# Mutational analysis of a minibinder against FixT

The starting design is a 94-residue minibinder that rests its third and fourth helices against the transcriptional regulator FixT of the Sinorhizobium/Ensifer group.

Target sequence: MLDGKTIIVVAADQGLRRSVAFALEVEGYYTESYDSVQKSEASCREALCAIVDDDILRTEPQAAAQFLSNRGGRAILLVDGLSALQPPVDYATLTKPFTGADLLGVINSLVVAAK

Starting design: NILRFLLFFFKRHRHGFDREGFRFLLERLKSSIIAIARKNKKNGKNAYLYKFVLEHLYKLYQKVGEYFENGKKPSEKLKDKIERFLEKVVEDLA

The two are predicted to dock like this:
């Protein structure tokens, strides 16, 4: 249904980038992986959504916060533990640890809600 | 290696793949992935990768089983998904 669409993956950890890319690509999505939000900026305007690891908020907090806020709700922040106690935001969160099904479920919810 | 062989085996025999062929493919794939995961047990950076791979394999296993339990052969769409999975497994684990 949504195969052939591109999803941006931004995480400092290569293992996490590879794992998320695998989960998406077996479902037919294309992925583009980056280790910073700045490197992803040219590609993100056409992407279905962006998945950002919370480690990016620690390494480039202002850029990452801006990136997430500029996506019009088409972003997912991957968060550790009690990080879900954040202020209200206009992007989705997914608490670690998560399954591939959890990830795909959040993406599908964003697509269904899309304008 | 075994993952590349399983991909080749599936692609070569795809049209005529019967119940025993699928069972062989999926069981060998399962065993191979578990063996690779055990070798890399200290690799916390890839913890999600092996989990997601086995999760998807289980989903494919169930779908194939549902076809045969209903007296049917897996659809060409399901075979496409299996081939895509094998290609990604070879790319990421082989």
């Amino acid at each position: 249904m949504l195969d052939g669409k591109t999803i941006i993956v931004v995480a400092a950890d290569q293992g996490l980038r590879r794992s998320v890319a695998f989960a998406l690509e077996v479902e037919g999505y294309y992925t583009e992986s980056y280790d910073s939000v700045q490197k992803s900026e040219a590609s993100c305007r056409e992407a279905l959504c962006a998945i950002v690891d919370d480690d990016i908020l620690r390494t480039e907090p202002q850029a990452a916060a801006q990136f997430l806020s500029n996506r019009g709700g088409r972003a997912i922040l991957l968060v550790d533990g009690l990080s879900a106690l954040q202020p209200p935001v206009d992007y989705a969160t997914l608490t670690k640890p998560f399954t591939g099904a959890d990830l795909l479920g959040v993406i599908n919810s964003l697509v269904v809600a899309a304008k | 290696n075994i993952l590349r062989f399983l991909l080749f085996f599936f692609k070569r025999h795809r049209h005529g793949f019967d119940r025993e062929g699928f069972r062989f493919l999926l069981e060998r794939l399962k065993s191979s992935i578990i063996a690779i995961a055990r070798k890399n047990k200290k690799n916390g950076k890839n913890a999600y990768l092996y989990k997601f791979v086995l999760e998807h394999l289980y989903k494919l296993y169930q779908k194939v089983g549902e076809y045969f339990e209903n007296g049917k052969k897996p659809s060409e769409k399901l075979k496409d998904k299996i081939e895509r999975f094998l290609e990604k497994v070879v790319e990421d684990l082989a």

Helix 3 lies across the target helix bearing S19, F22 and V26 and reaches target residues P97 to A101. Helix 4 meets the same target helix from R18 to V26, along with the following loop.

All structures and mutational effects described here are computational predictions, not measurements. Each candidate is compared with its parent, the best design up to that point, and mutations always refer to the binder.

## Y48F and V89I

Y48, in helix 3, packs against target L16, P97 and F98, while V89, in helix 4, touches target F22. Replacing them with phenylalanine and isoleucine is predicted to weaken binding greatly. No reliable pose emerges, so the lost hydroxyl and the added methyl group cannot be judged separately.

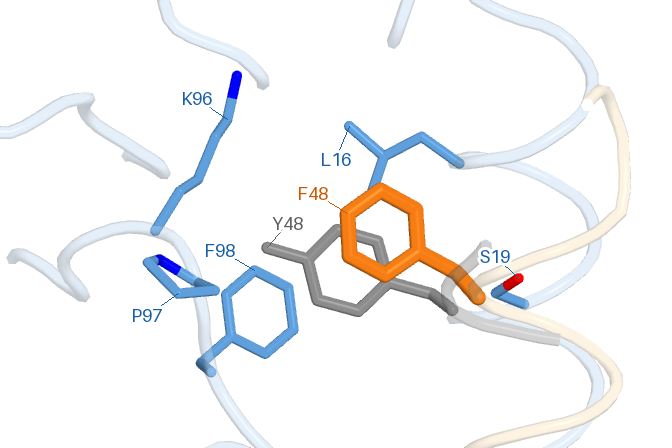
Y48F near target L16, P97 and F98, with the old side chain in gray, the new one in orange and target residues in blue. These views use one predicted model apiece and draw its polar contacts as dashes; only those that persist from model to model count as bonds in the text.

## L49S and H56V

In helix 3, L49 contacts target S19 and F22 and hydrogen-bonds to S19 through its backbone, while H56 rests on target V26. The serine and valine candidate ranks far worse, and its placement is uncertain. Both side chains shrink, possibly leaving the target helix poorly covered.

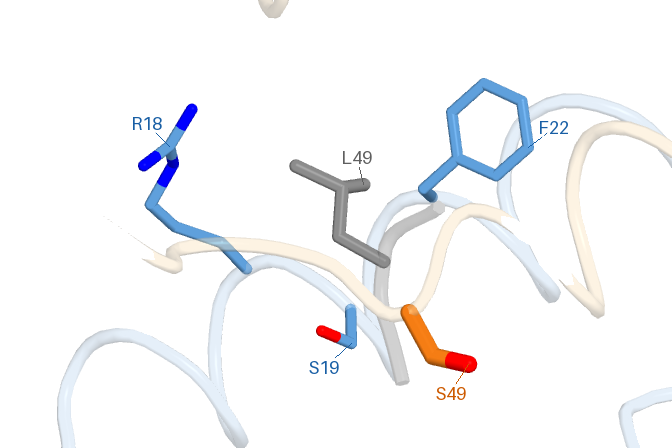
L49S, overlaid on the parent's pose, near target R18, S19 and F22.

## R84L

R84, in helix 4, lies against target V26 and G28. Leucine here is expected to enhance affinity substantially, and this candidate becomes the parent. L84 keeps only the V26 contact. The arginine had no salt bridge to the target, so a compact nonpolar side chain probably suits this valine better.

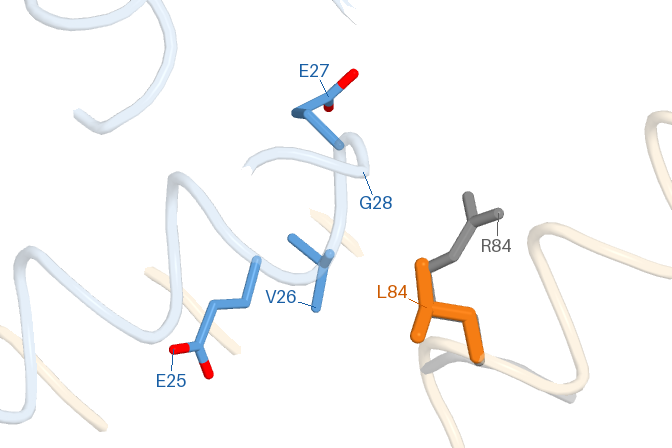
R84L beside target V26 and G28.

## L84N and D92W

L84 packs on target V26, and D92, further along helix 4, forms a backbone hydrogen bond to target R18. With asparagine and tryptophan, the design is expected to be a much weaker binder. It has no dependable pose, and either polarity beside V26 or bulk at 92 could be responsible.

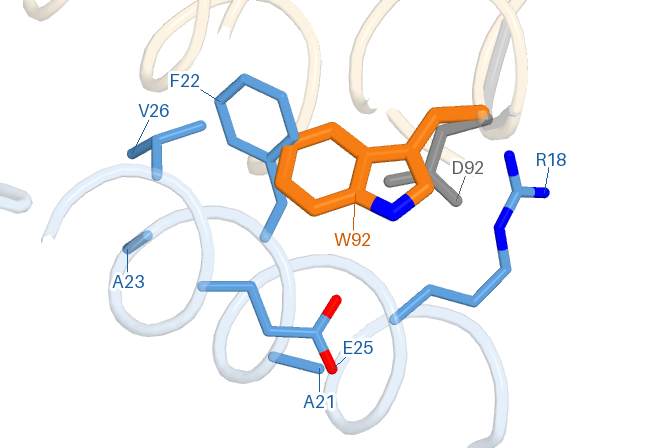
D92W, overlaid on the parent's pose, near target R18, F22 and E25.

## Y48I

Isoleucine alone replaces the tyrosine that contacts target L16, P97 and F98. The candidate ranks far worse. I48 touches only target S19, and binder F52 loses contact with target F22. The shorter, branched side chain apparently cannot reach the patch that the tyrosine ring covers.

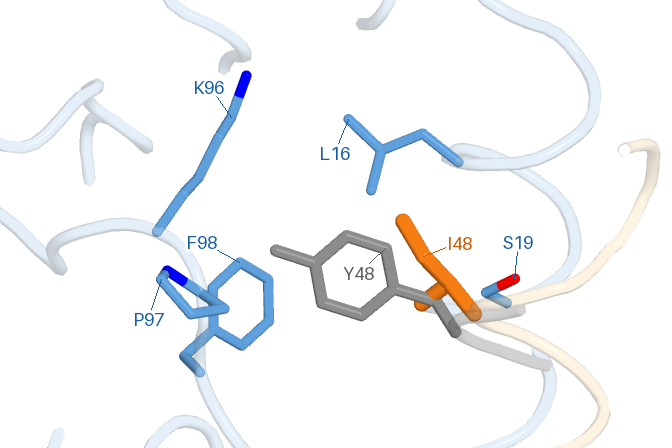
Y48I among target L16, S19, P97 and F98.

## L49F and K59R

L49 sits on target S19 and F22, and K59, in helix 3, forms a salt bridge with target E27. Phenylalanine and arginine together are predicted to weaken binding. Those contacts persist and F49 also reaches target R18, but binder F52 no longer touches target F22. The larger ring may disturb neighboring packing, though its effect is not isolated.

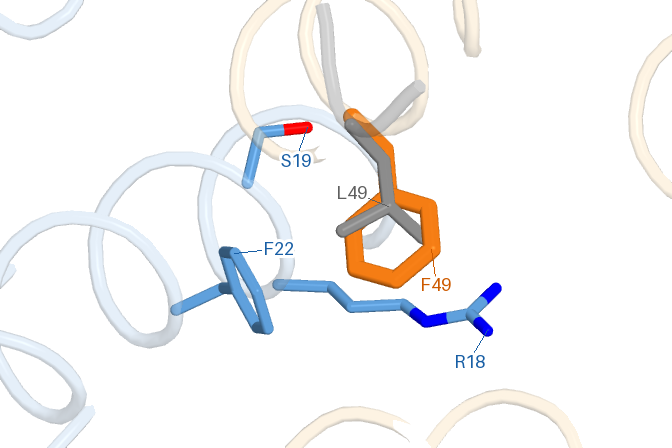
L49F beside target R18, S19 and F22.

## E55D and L84Y

E55, in helix 3, hydrogen-bonds to the backbone of target G100 and A101, while L84 covers target V26. The change to aspartate and tyrosine is expected to reduce affinity sharply. Y84 touches target E25 and V26, but D55 has no consistent contact. Aspartate, one methylene shorter than glutamate, probably falls short of the backbone.

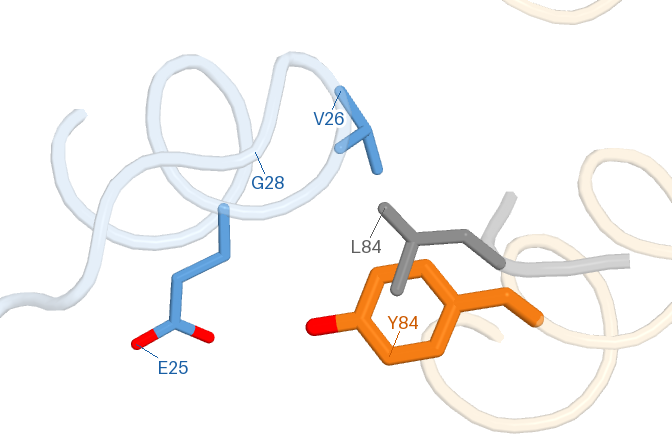
L84Y near target E25, V26 and G28.

## Y48E and F52L

Y48 covers target L16, P97 and F98. One turn away, F52 nestles between target S19, F22 and A23 on one side and F98, T99 and G100 on the other. Substituting glutamate and leucine yields a candidate that ranks far worse and cannot be placed reliably. Losing both rings likely strips away much of the nonpolar packing.

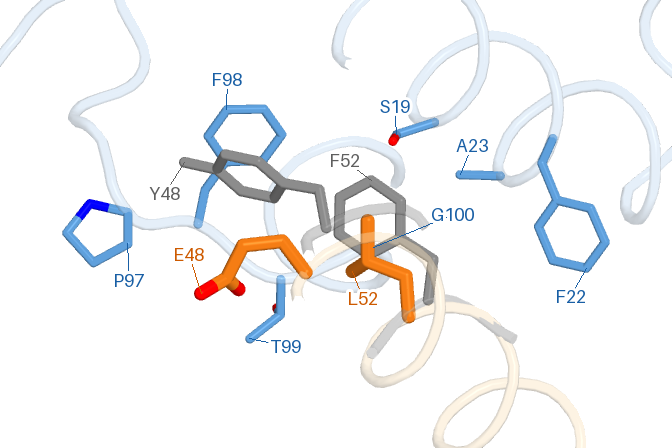
Y48E and F52L, overlaid on the parent's pose, near target F22, A23, P97 and F98.

## K45D and V53M

K45, in a loop, only grazes target D13 and G15, and V53, in helix 3, contacts target F22. With aspartate and methionine, the design is expected to be a stronger binder and becomes the parent. M53 still touches F22, while D45 sits near the like-charged D13, which does not explain a gain. Flexible methionine may fit the ring better, but the mutations are not tested separately.

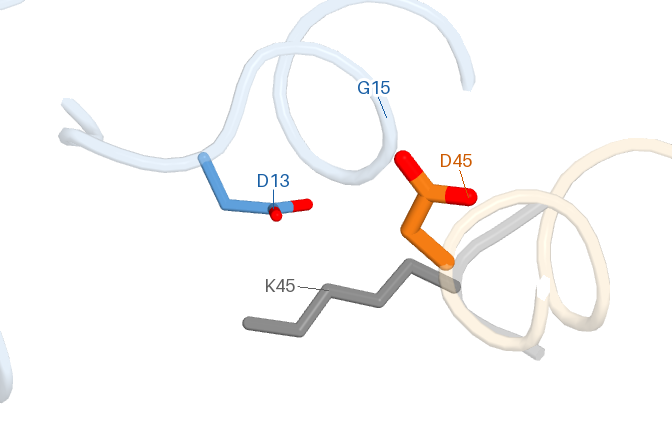
K45D near target D13 and G15.

## Q62R and D92R

Q62, in helix 3, has no lasting target contact, and D92 makes its backbone hydrogen bond to target R18. Arginine at both positions is predicted to strengthen binding, and both are carried forward. R62 stays out of contact, whereas R92 hydrogen-bonds to the backbone of target R18, packs on F22 and forms a salt bridge with E25. These contacts suggest a role for R92, although R62 may also contribute.

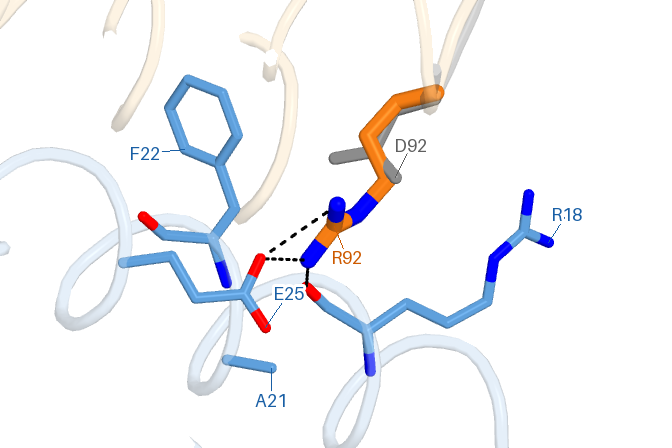
D92R among target R18, F22 and E25.

## F52Y and L84V

F52 lies between the target helix and target F98 to G100, and L84 meets target V26. The tyrosine and valine candidate ranks far worse, with no well-defined pose. A hydroxyl may be hard to accommodate at 52, or valine may be too short at 84.

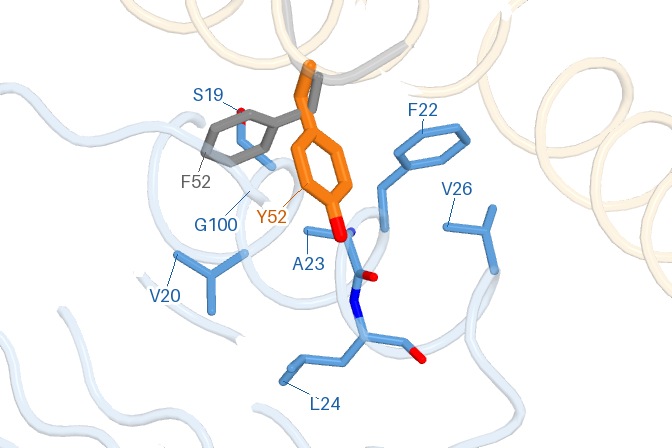
F52Y, overlaid on the parent's pose, near target S19, F22, A23 and G100.

## L49E and E55W

L49 packs on target S19 and F22, and E55 engages the backbone of target G100 and A101. Glutamate at 49 with tryptophan at 55 is expected to reduce affinity greatly. The pose is uncertain, but the pair would put charge beside an aromatic ring and remove a hydrogen-bonding carboxylate.

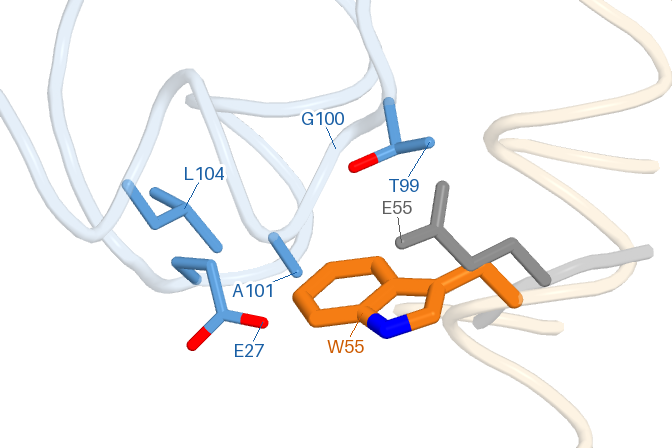
E55W near target T99, G100 and A101.

## L49I and M53Y

L49 and M53 both touch target F22, and L49 also meets target S19. Changing them to isoleucine and tyrosine is predicted to weaken binding severely. No credible pose is found, perhaps because altered branching or extra bulk spoils the fit around F22.

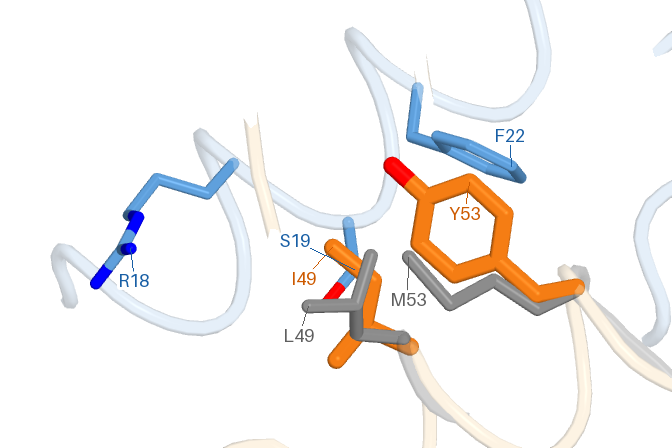
L49I and M53Y, overlaid on the parent's pose, near target R18, S19 and F22.

## E55F and F85K

E55 hydrogen-bonds to target G100 and A101, while F85, in helix 4, now covers target F22 and V26. With phenylalanine at 55 and lysine at 85, the candidate ranks far worse and lacks a reliable placement. Phenylalanine cannot accept those hydrogen bonds, and lysine probably suits the nonpolar patch poorly.

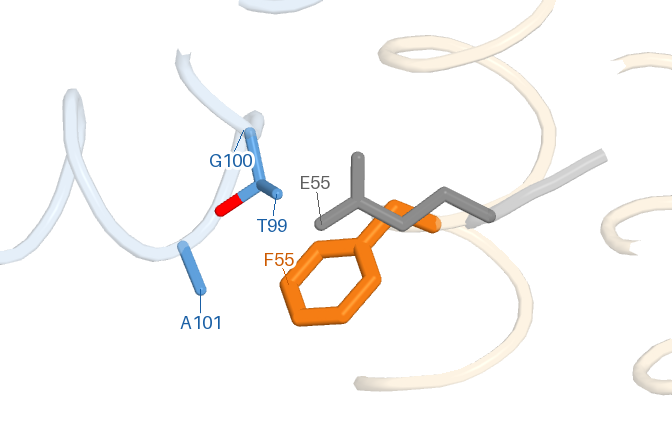
E55F beside target T99, G100 and A101.

## M53R and R92Y

M53 contacts target F22, and R92 engages target R18, F22 and E25. The arginine and tyrosine candidate is expected to be a far weaker binder. Its pose is unresolved, though tyrosine cannot keep the E25 salt bridge and a charge at 53 may be costly to bury.

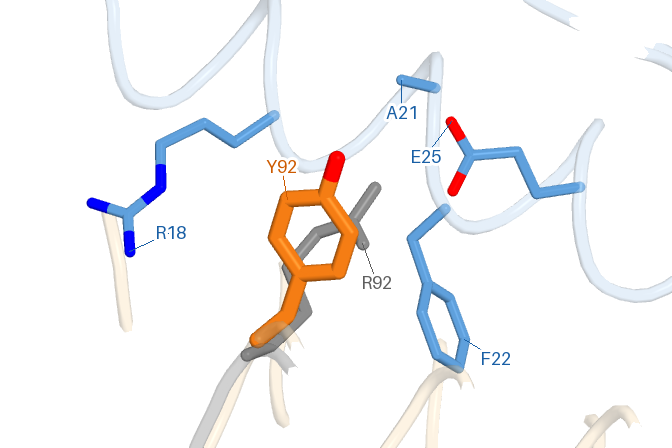
R92Y, overlaid on the parent's pose, near target R18, F22 and E25.

## H56I and L84F

H56 and L84 both pack on target V26, and in this parent H56 also hydrogen-bonds to target E27. Isoleucine and phenylalanine are expected to reduce affinity markedly. Both still touch V26, but the hydrogen bond disappears, as do the contacts of binder F52, K59 and K88 with target F22, E27 and E25, respectively. Added hydrophobicity seems not to compensate for a disturbed fit.

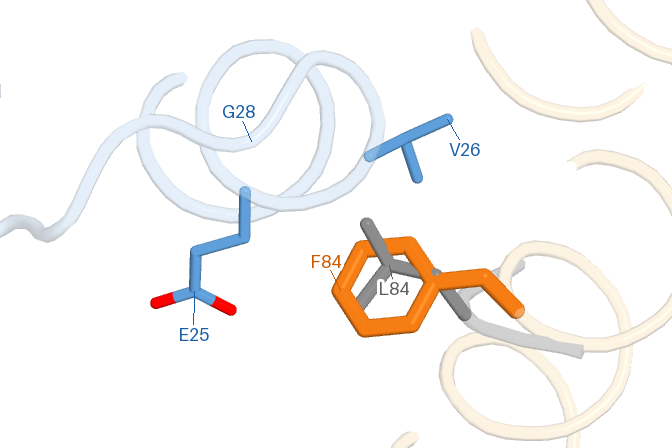
L84F beside target E25, V26 and G28.

## Y48W and F85V

Y48 rests on target L16, P97 and F98, and F85 on target F22 and V26. The tryptophan and valine candidate ranks far worse, without a trustworthy pose. Crowding at 48 or a gap at 85 could account for this.

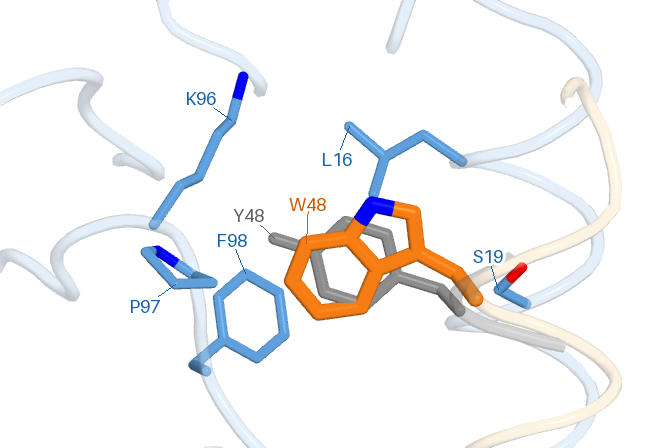
Y48W near target L16, P97 and F98.

## F52V and E55W

F52 and E55 both meet target G100, with F52 extending to the target helix. Valine and tryptophan in their place are predicted to weaken binding drastically. The binder has no settled position, plausibly because it loses both a central ring and neighboring hydrogen bonds.

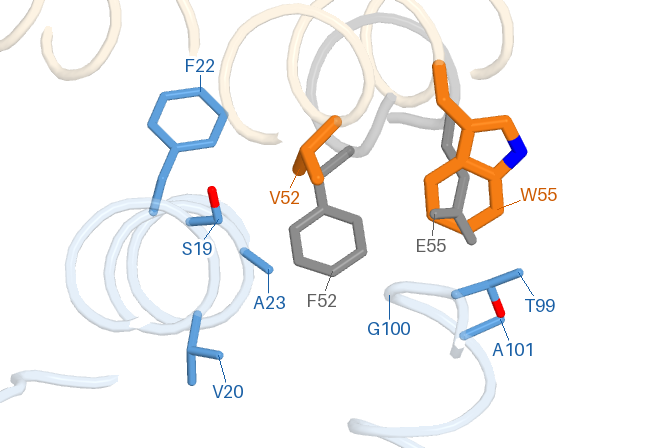
F52V and E55W near target F22, A23, G100 and A101.

## E55R and L84K

E55 pairs with the backbone of target G100 and A101, and L84 packs on target V26. With arginine and lysine, the design is expected to be a much weaker binder. It adopts a different pose, in which R55 forms a salt bridge with target E27 and K84 makes no stable contact. The new charge pair apparently cannot replace the original interactions.

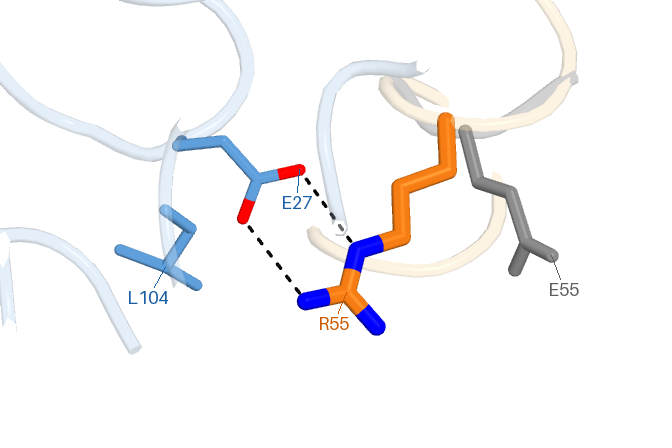
E55R near target E27 and L104, with the parent overlaid on the new pose.

## The resulting design

The best design carries K45D, V53M, Q62R, R84L and D92R. It ranks far better than the starting design, and its interface is predicted with confidence.

Final sequence: NILRFLLFFFKRHRHGFDREGFRFLLERLKSSIIAIARKNKKNGDNAYLYKFMLEHLYKLYRKVGEYFENGKKPSEKLKDKIELFLEKVVERLA

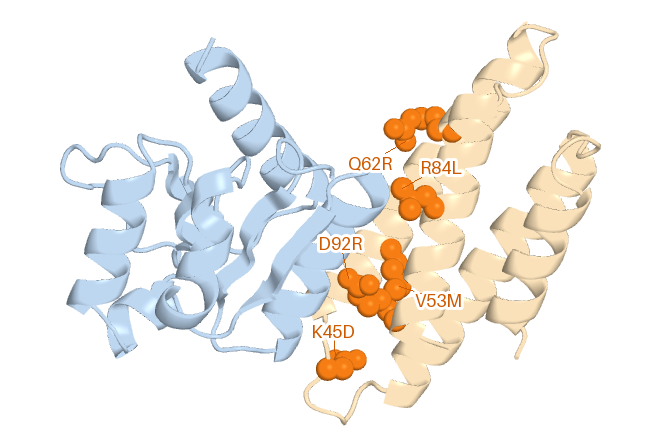
The final complex, with the target in pale blue, the binder in pale orange and side chains that differ from the start as orange spheres.

## What the predictions favor against FixT

The predictions favor a closely fitted nonpolar core. Binder Y48 covers target L16, P97 and F98, and F52 bridges the target helix and F98 to G100. Binder L49, M53, F85 and V89 surround target F22, while leucine at 84 suits target V26 better than arginine does.

Polar residues border this core. The favored arrangement has glutamate at binder position 55 reaching the backbone of target G100 and A101, binder H56 and K59 facing target E27, and binder K88 and R92 pairing with target E25.

The predictions argue against losing the rings at 48, 52 and 85, replacing E55, or adding charge or bulk to the core. Even conservative substitutions appear in candidates that rank far worse. Only R84L and Y48I are tested alone, so the other preferences remain inferences from paired mutations and modelled contacts.